Interviewer: An arginine stands out on one of the target's helices, beside a patch of hydrophobic side chains. The target is an anti-sigma factor antagonist from Eubacteriales, possibly one domain of it, with this sequence: MNMIETDCGTYIRLMVEGRIDVTTSPKLQAQILSCFQKKNELVIDFLNVEYISSAGLRALLIGQKTAISKRGNMKLVNVNDTVMHVLKMSGFQNILNIEA

The starting design is a 93-residue minibinder: MEEVKKEIIERIDDAEDDILEKAAEELGEENAEKAYEALFSVFEGLNIKERISEYSDDEDEVKEVILDIMEEAFDRFDKKIEKKIEKKEKKKQ

How do they meet?

Designer: That arginine, target Arg58, pairs with binder Asp75 and Asp78. The binder's fourth helix covers target Leu61, Phe92 and Ile95, and its second reaches target Ser54. All structures and binding changes here are computed, with no measurement to confirm them. Each design is compared with the incumbent, the best so far.

Interviewer: What does Glu33→Val do, in the binder's second helix?

Designer: Predicted binding is weaker. Glutamate rests against target Ser53 and Ser54, hydrogen-bonding to the latter's side chain and backbone. Valine has no polar group to offer and loses touch with the target.

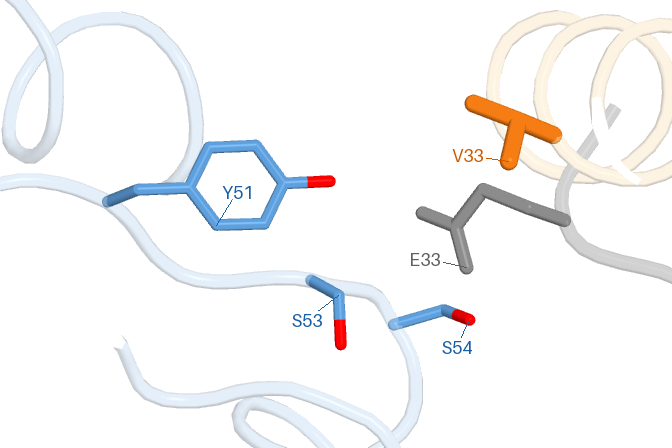
Glu33→Val near target Ser53 and Ser54, with the old side chain gray, the new one orange and target residues blue. Throughout, dashed lines are the polar contacts of just the one model drawn; a bond that most other predictions lack is treated as absent in the text.

Interviewer: And Phe43→Trp, further along that helix?

Designer: Predicted affinity is about level. Phenylalanine only grazes target Ser90, while tryptophan, with its ring NH, hydrogen-bonds to that residue's backbone. The bond brings no clear advantage here, so phenylalanine stays.

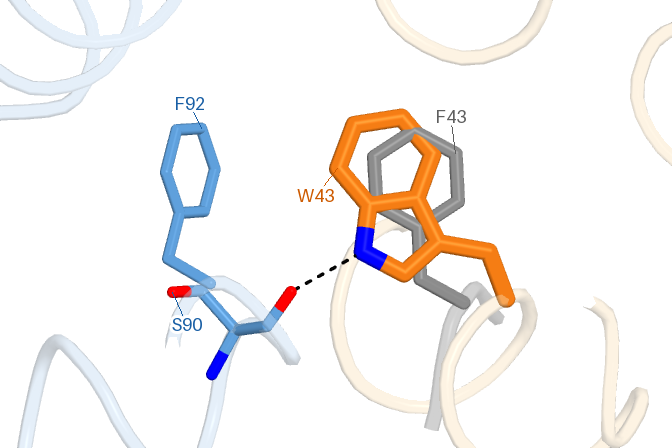
Phe43→Trp beside target Ser90 and Phe92.

Interviewer: What about Leu67→Tyr, in the fourth helix?

Designer: It underperforms badly in silico. Leucine sits against target Gln64 and Ile95, but with tyrosine the binder cannot be placed reliably. There are no new contacts to trust, though the ring may simply be too bulky.

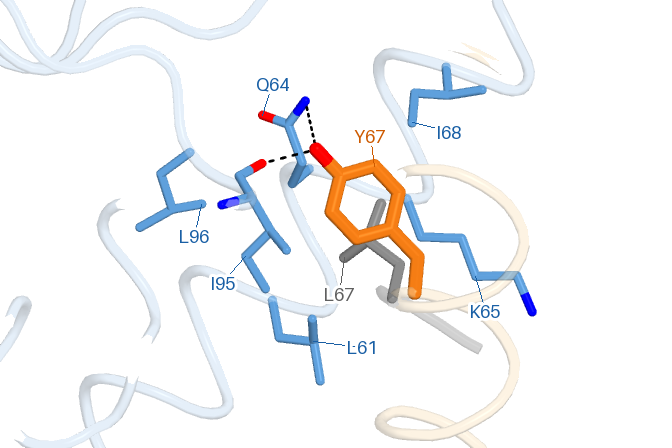
Leu67→Tyr among target Leu61, Gln64, Lys65 and Ile95.

Interviewer: Lys63→Ile, a turn earlier?

Designer: Predicted binding hardly changes. The side chain trades target Ile95 for Ile68, one hydrophobic partner for another, and gains and losses elsewhere seem to cancel. Lysine is kept.

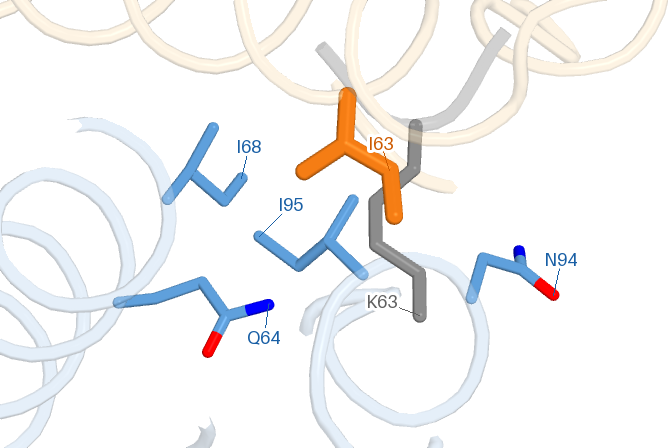
Lys63→Ile near target Ile68 and Ile95.

Interviewer: How does Glu33→Leu fare?

Designer: Predicted affinity falls sharply. Leucine touches target Ser54, Val86 and Met89 but cannot make glutamate's hydrogen bonds. The binder shifts, and its Phe40 leaves target Ser54 and Leu57. Although binder Glu29 now bonds to that serine, Glu33 appears to help hold the original alignment.

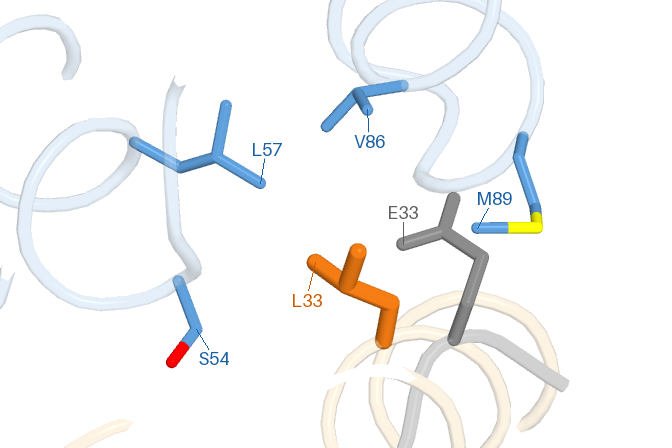
Glu33→Leu near target Ser54, Val86 and Met89, with the old binder overlaid on the new pose.

Interviewer: And Asp75→Glu, in the fourth helix?

Designer: It ties with the incumbent in silico and is not kept. The longer acid loses the salt bridge to target Arg58, perhaps tolerably because binder Asp78 still pairs with it.

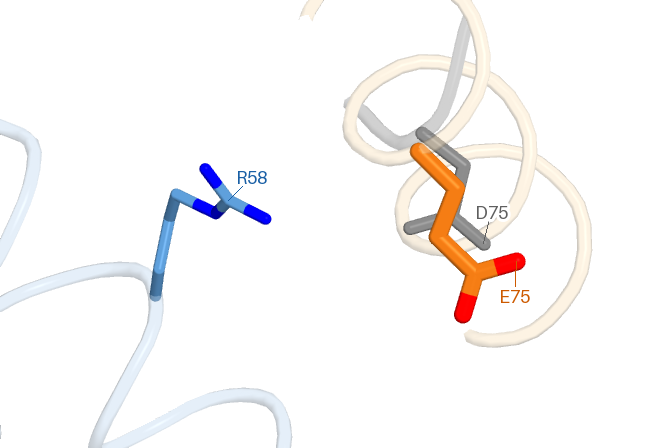
Asp75→Glu beside target Arg58.

Interviewer: What comes of Leu67→Ile?

Designer: Predicted binding is stronger, making this the incumbent. Isoleucine keeps target Gln64 and Ile95 and adds Leu61 and Lys65. Binder Met70 also moves from target Ile95 to Leu61. The two isomers are the same size, so branching nearer the backbone probably fits this surface better.

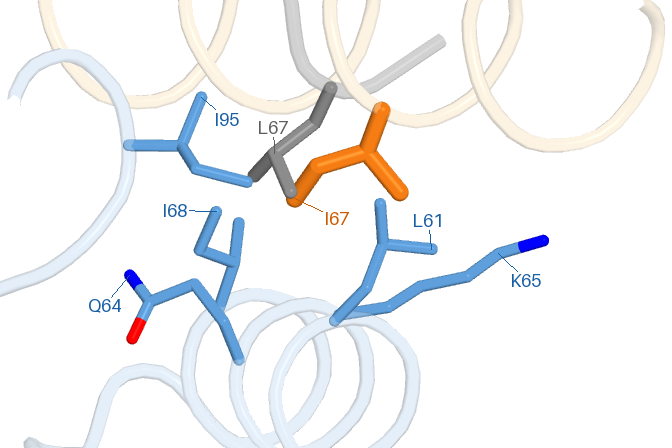
Leu67→Ile among target Leu61, Gln64, Lys65 and Ile95.

Interviewer: Ser41→Gly, in the second helix?

Designer: Predicted affinity holds steady. Either residue merely brushes target Met89, so the hydroxyl seems to contribute little. The incumbent stands.

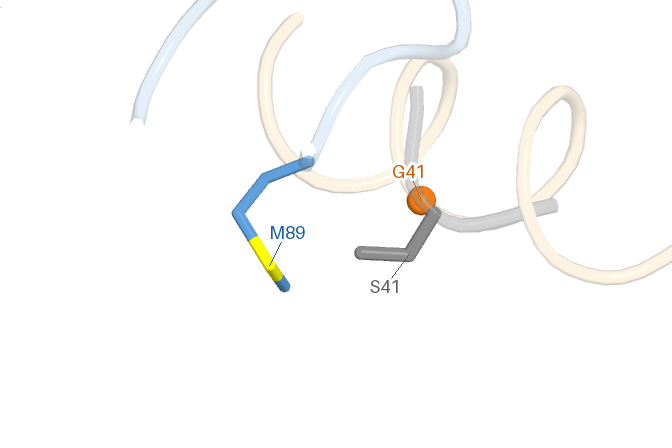
Ser41→Gly near target Met89.

Interviewer: What about Lys49→Glu, in the third helix?

Designer: The predicted effect is negligible, and lysine remains. Both lie against target Asn94, and glutamate adds a hydrogen bond. An exposed bond competes with water, which may be why it earns so little.

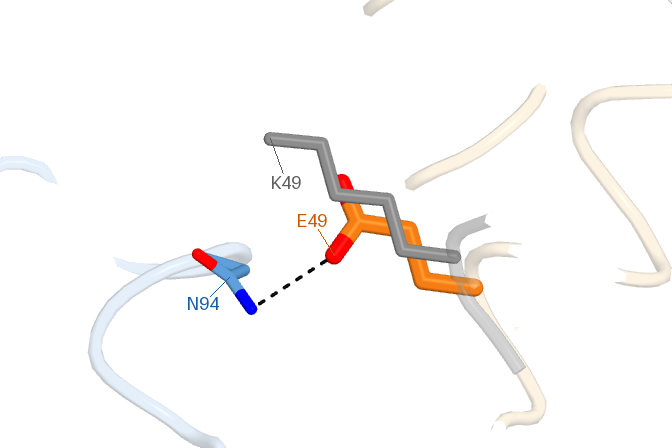
Lys49→Glu beside target Asn94.

Interviewer: And Ile67→Gly?

Designer: It is predicted to destabilize the complex. Isoleucine's close fit dwindles to faint contact with target Leu61, Lys65 and Ile95, and binder Met70 loses target Leu61. Glycine presumably leaves a gap, and it also favors helices poorly.

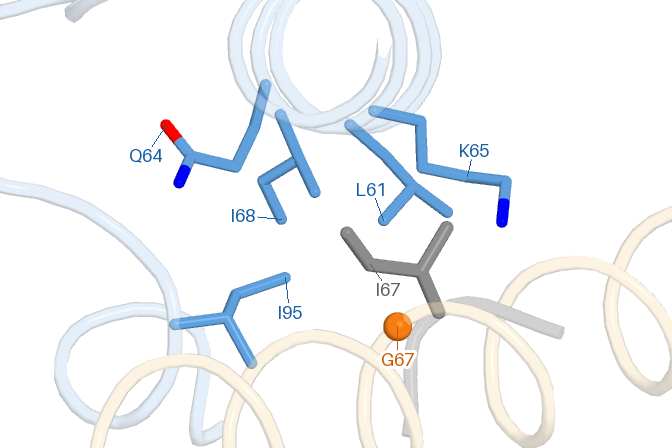
Ile67→Gly among target Leu61, Gln64, Lys65 and Ile95.

Interviewer: How does Glu33→Ala compare?

Designer: It underperforms in silico. The hydrogen bonds to target Ser54 vanish, and the methyl group finds no lasting partner. Since alanine is small and suits helices, missing polar contacts are a likelier cause than crowding.

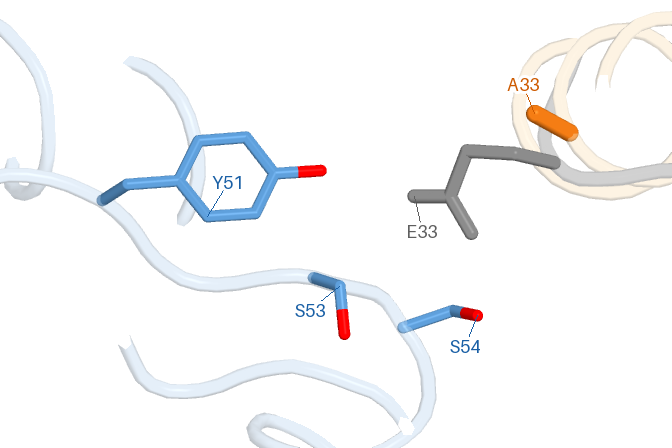
Glu33→Ala near target Tyr51, Ser53 and Ser54.

Interviewer: Glu64→Met, in the fourth helix?

Designer: Predicted affinity rises, and the substitution is carried forward. Glutamate only skims target Ile68 in the incumbent, whereas methionine lies against both Ile68 and Lys65. Binder Lys63 also reaches that isoleucine. A flexible nonpolar chain probably covers this surface better than a carboxylate.

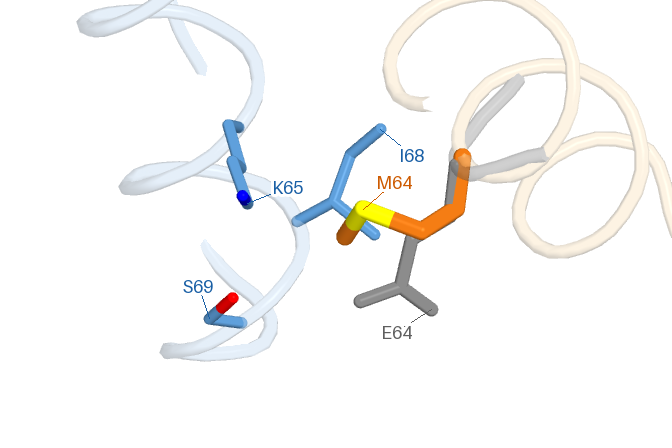
Glu64→Met near target Lys65, Ile68 and Ser69.

Interviewer: What does Tyr55→Lys do, in the third helix?

Designer: Predicted binding stays much the same, so tyrosine is retained. Neither residue engages the target. Salt bridges appear elsewhere while binder Glu71 loses some packing, with no apparent net effect.

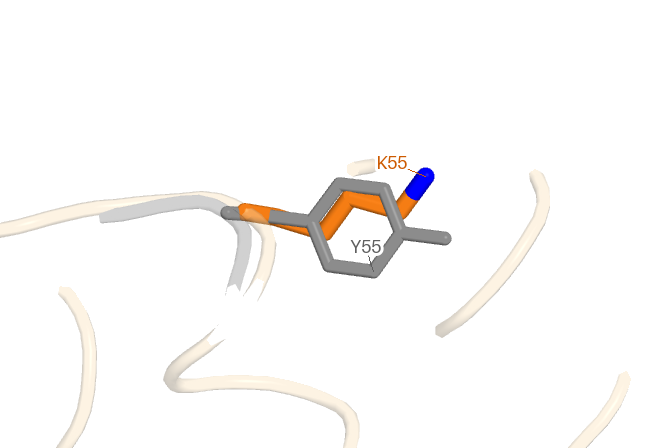
Tyr55→Lys, with no target residue close enough to draw.

Interviewer: And Asp60→Arg, early in the fourth helix?

Designer: It draws level in silico and is set aside. Aspartate touches target Ile68. Arginine keeps that contact, reaches target Arg71 and hydrogen-bonds to the backbone of target Ile68 and Gly72. Repulsion from Arg71's positive charge may offset those gains.

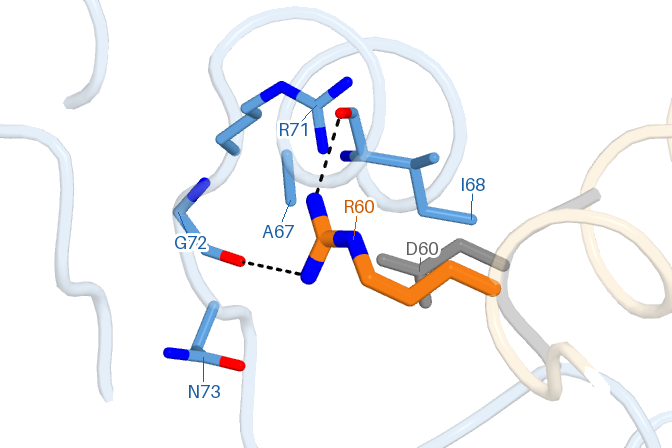
Asp60→Arg near target Ile68, Arg71 and Gly72.

Interviewer: What about Ile67→Val?

Designer: Predicted affinity falls. Valine still meets target Leu61, Lys65 and Ile95 but misses Gln64, and binder Asp60 and Lys63 slip off target Ile68. It branches like isoleucine but is a carbon shorter, so reach seems to matter as well as shape.

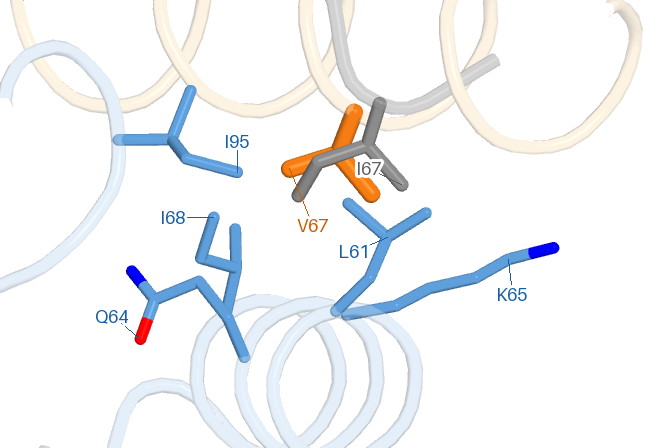
Ile67→Val among target Leu61, Gln64, Lys65 and Ile95.

Interviewer: Ala23→Tyr, in a binder loop?

Designer: Predicted binding is essentially unchanged. Neither side chain settles against the target, so the ring covers nothing there. Alanine stays.

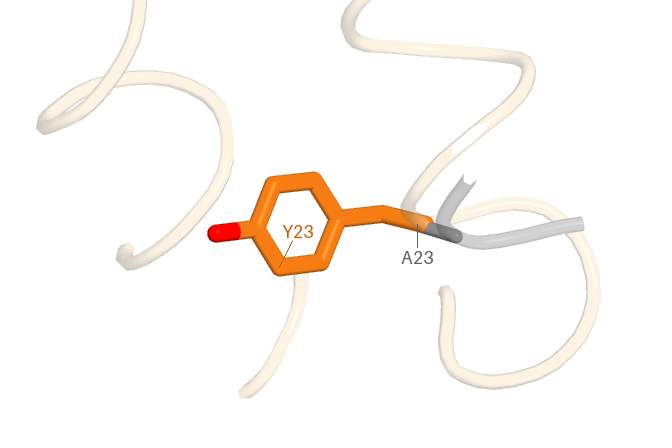
Ala23→Tyr, with no target residue near enough to show.

Interviewer: How does Glu33→Gln fare?

Designer: The complex is predicted to be less stable. Glutamine still touches target Ser53 and bonds to the backbone of Ser54, but loses the bond to its hydroxyl and the packing there. With size nearly unchanged, the charged carboxylate looks like the better partner for this serine.

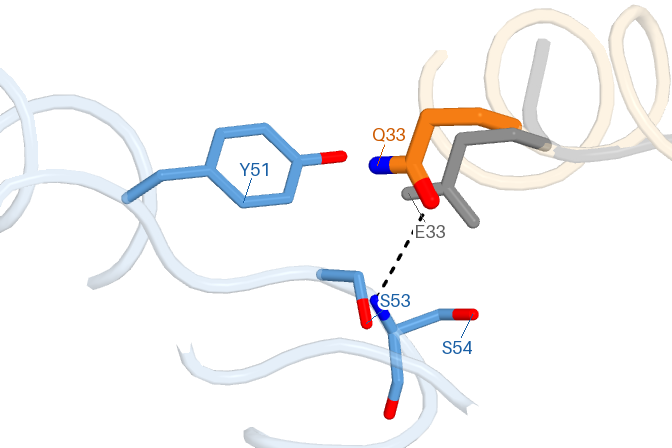
Glu33→Gln near target Tyr51, Ser53 and Ser54.

Interviewer: And Phe43→Trp, on the present incumbent?

Designer: It outperforms in silico and becomes the incumbent. A glancing contact with target Ser90 again becomes a backbone hydrogen bond. This time binder Phe74 gains target Ser54 and Leu61, and binder Asp68 pairs with target Lys65, while binder Glu71 loses packing. The same bond gave no advantage earlier, so it cannot explain the result alone. The benefit may depend on Ile67, Met64 or both.

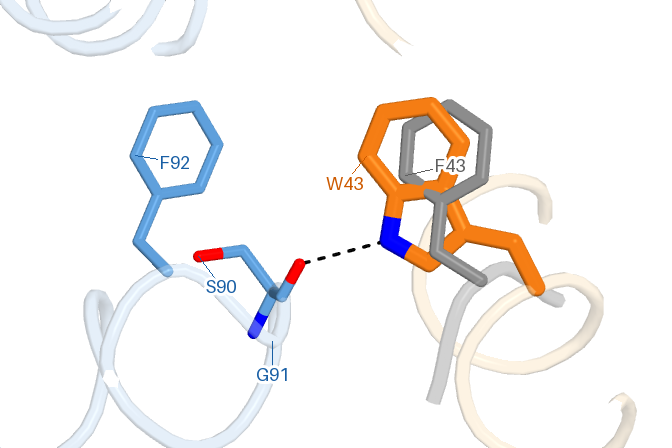
Phe43→Trp beside target Ser90, Gly91 and Phe92.

Interviewer: What does Phe74→Leu do, in the fourth helix?

Designer: Predicted binding is weaker. The ring spans target Ser54, Arg58, Leu61 and Phe92, while leucine retains only Arg58. Binder Phe40 and Trp43 pick up target Phe92, but apparently cannot make up for the broad aromatic face.

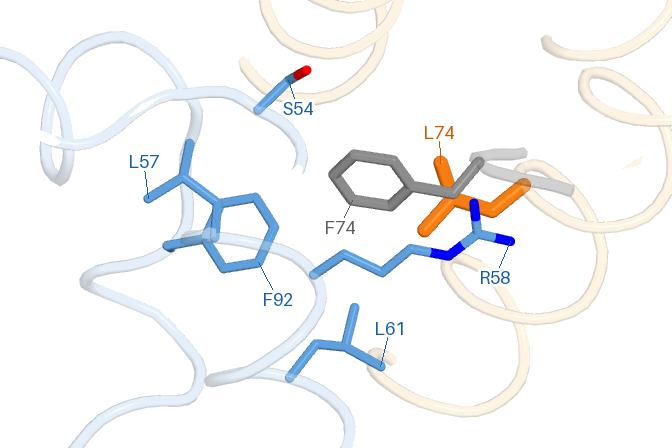
Phe74→Leu among target Ser54, Arg58, Leu61 and Phe92.

Interviewer: Which design comes out best overall?

Designer: The one with Leu67→Ile + Glu64→Met + Phe43→Trp. Its predicted binding is far stronger than the starting design's, and its interface is modelled with confidence. Its sequence is: MEEVKKEIIERIDDAEDDILEKAAEELGEENAEKAYEALFSVWEGLNIKERISEYSDDEDEVKMVIIDIMEEAFDRFDKKIEKKIEKKEKKKQ

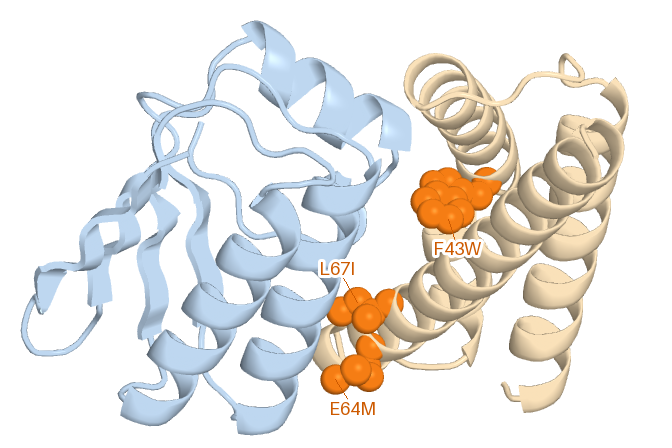
The final complex, with the target pale blue, the binder pale orange and side chains that differ from the start as orange spheres.

Interviewer: What does this target want from a binder?

Designer: The predictions favor a closely fitted hydrophobic core with polar contacts around it. On the binder, that means isoleucine at 67 against target Leu61 and Ile95, phenylalanine at 74 reaching target Phe92, and methionine at 64 over target Lys65 and Ile68. Binder Phe40 and Met70 add to that core, though neither is varied here.

They also favor glutamate at binder position 33 for target Ser54 and, alongside Ile67 and Met64, tryptophan at 43 for the backbone of target Ser90. Acidic side chains face target Arg58 and Lys65, although the bridge from binder Asp75 seems dispensable.

They argue against replacing binder Glu33, even with glutamine, against tyrosine or small residues at 67, and against shrinking Phe74. Extra hydrogen bonds at the rim and substitutions away from the interface bring little predicted benefit.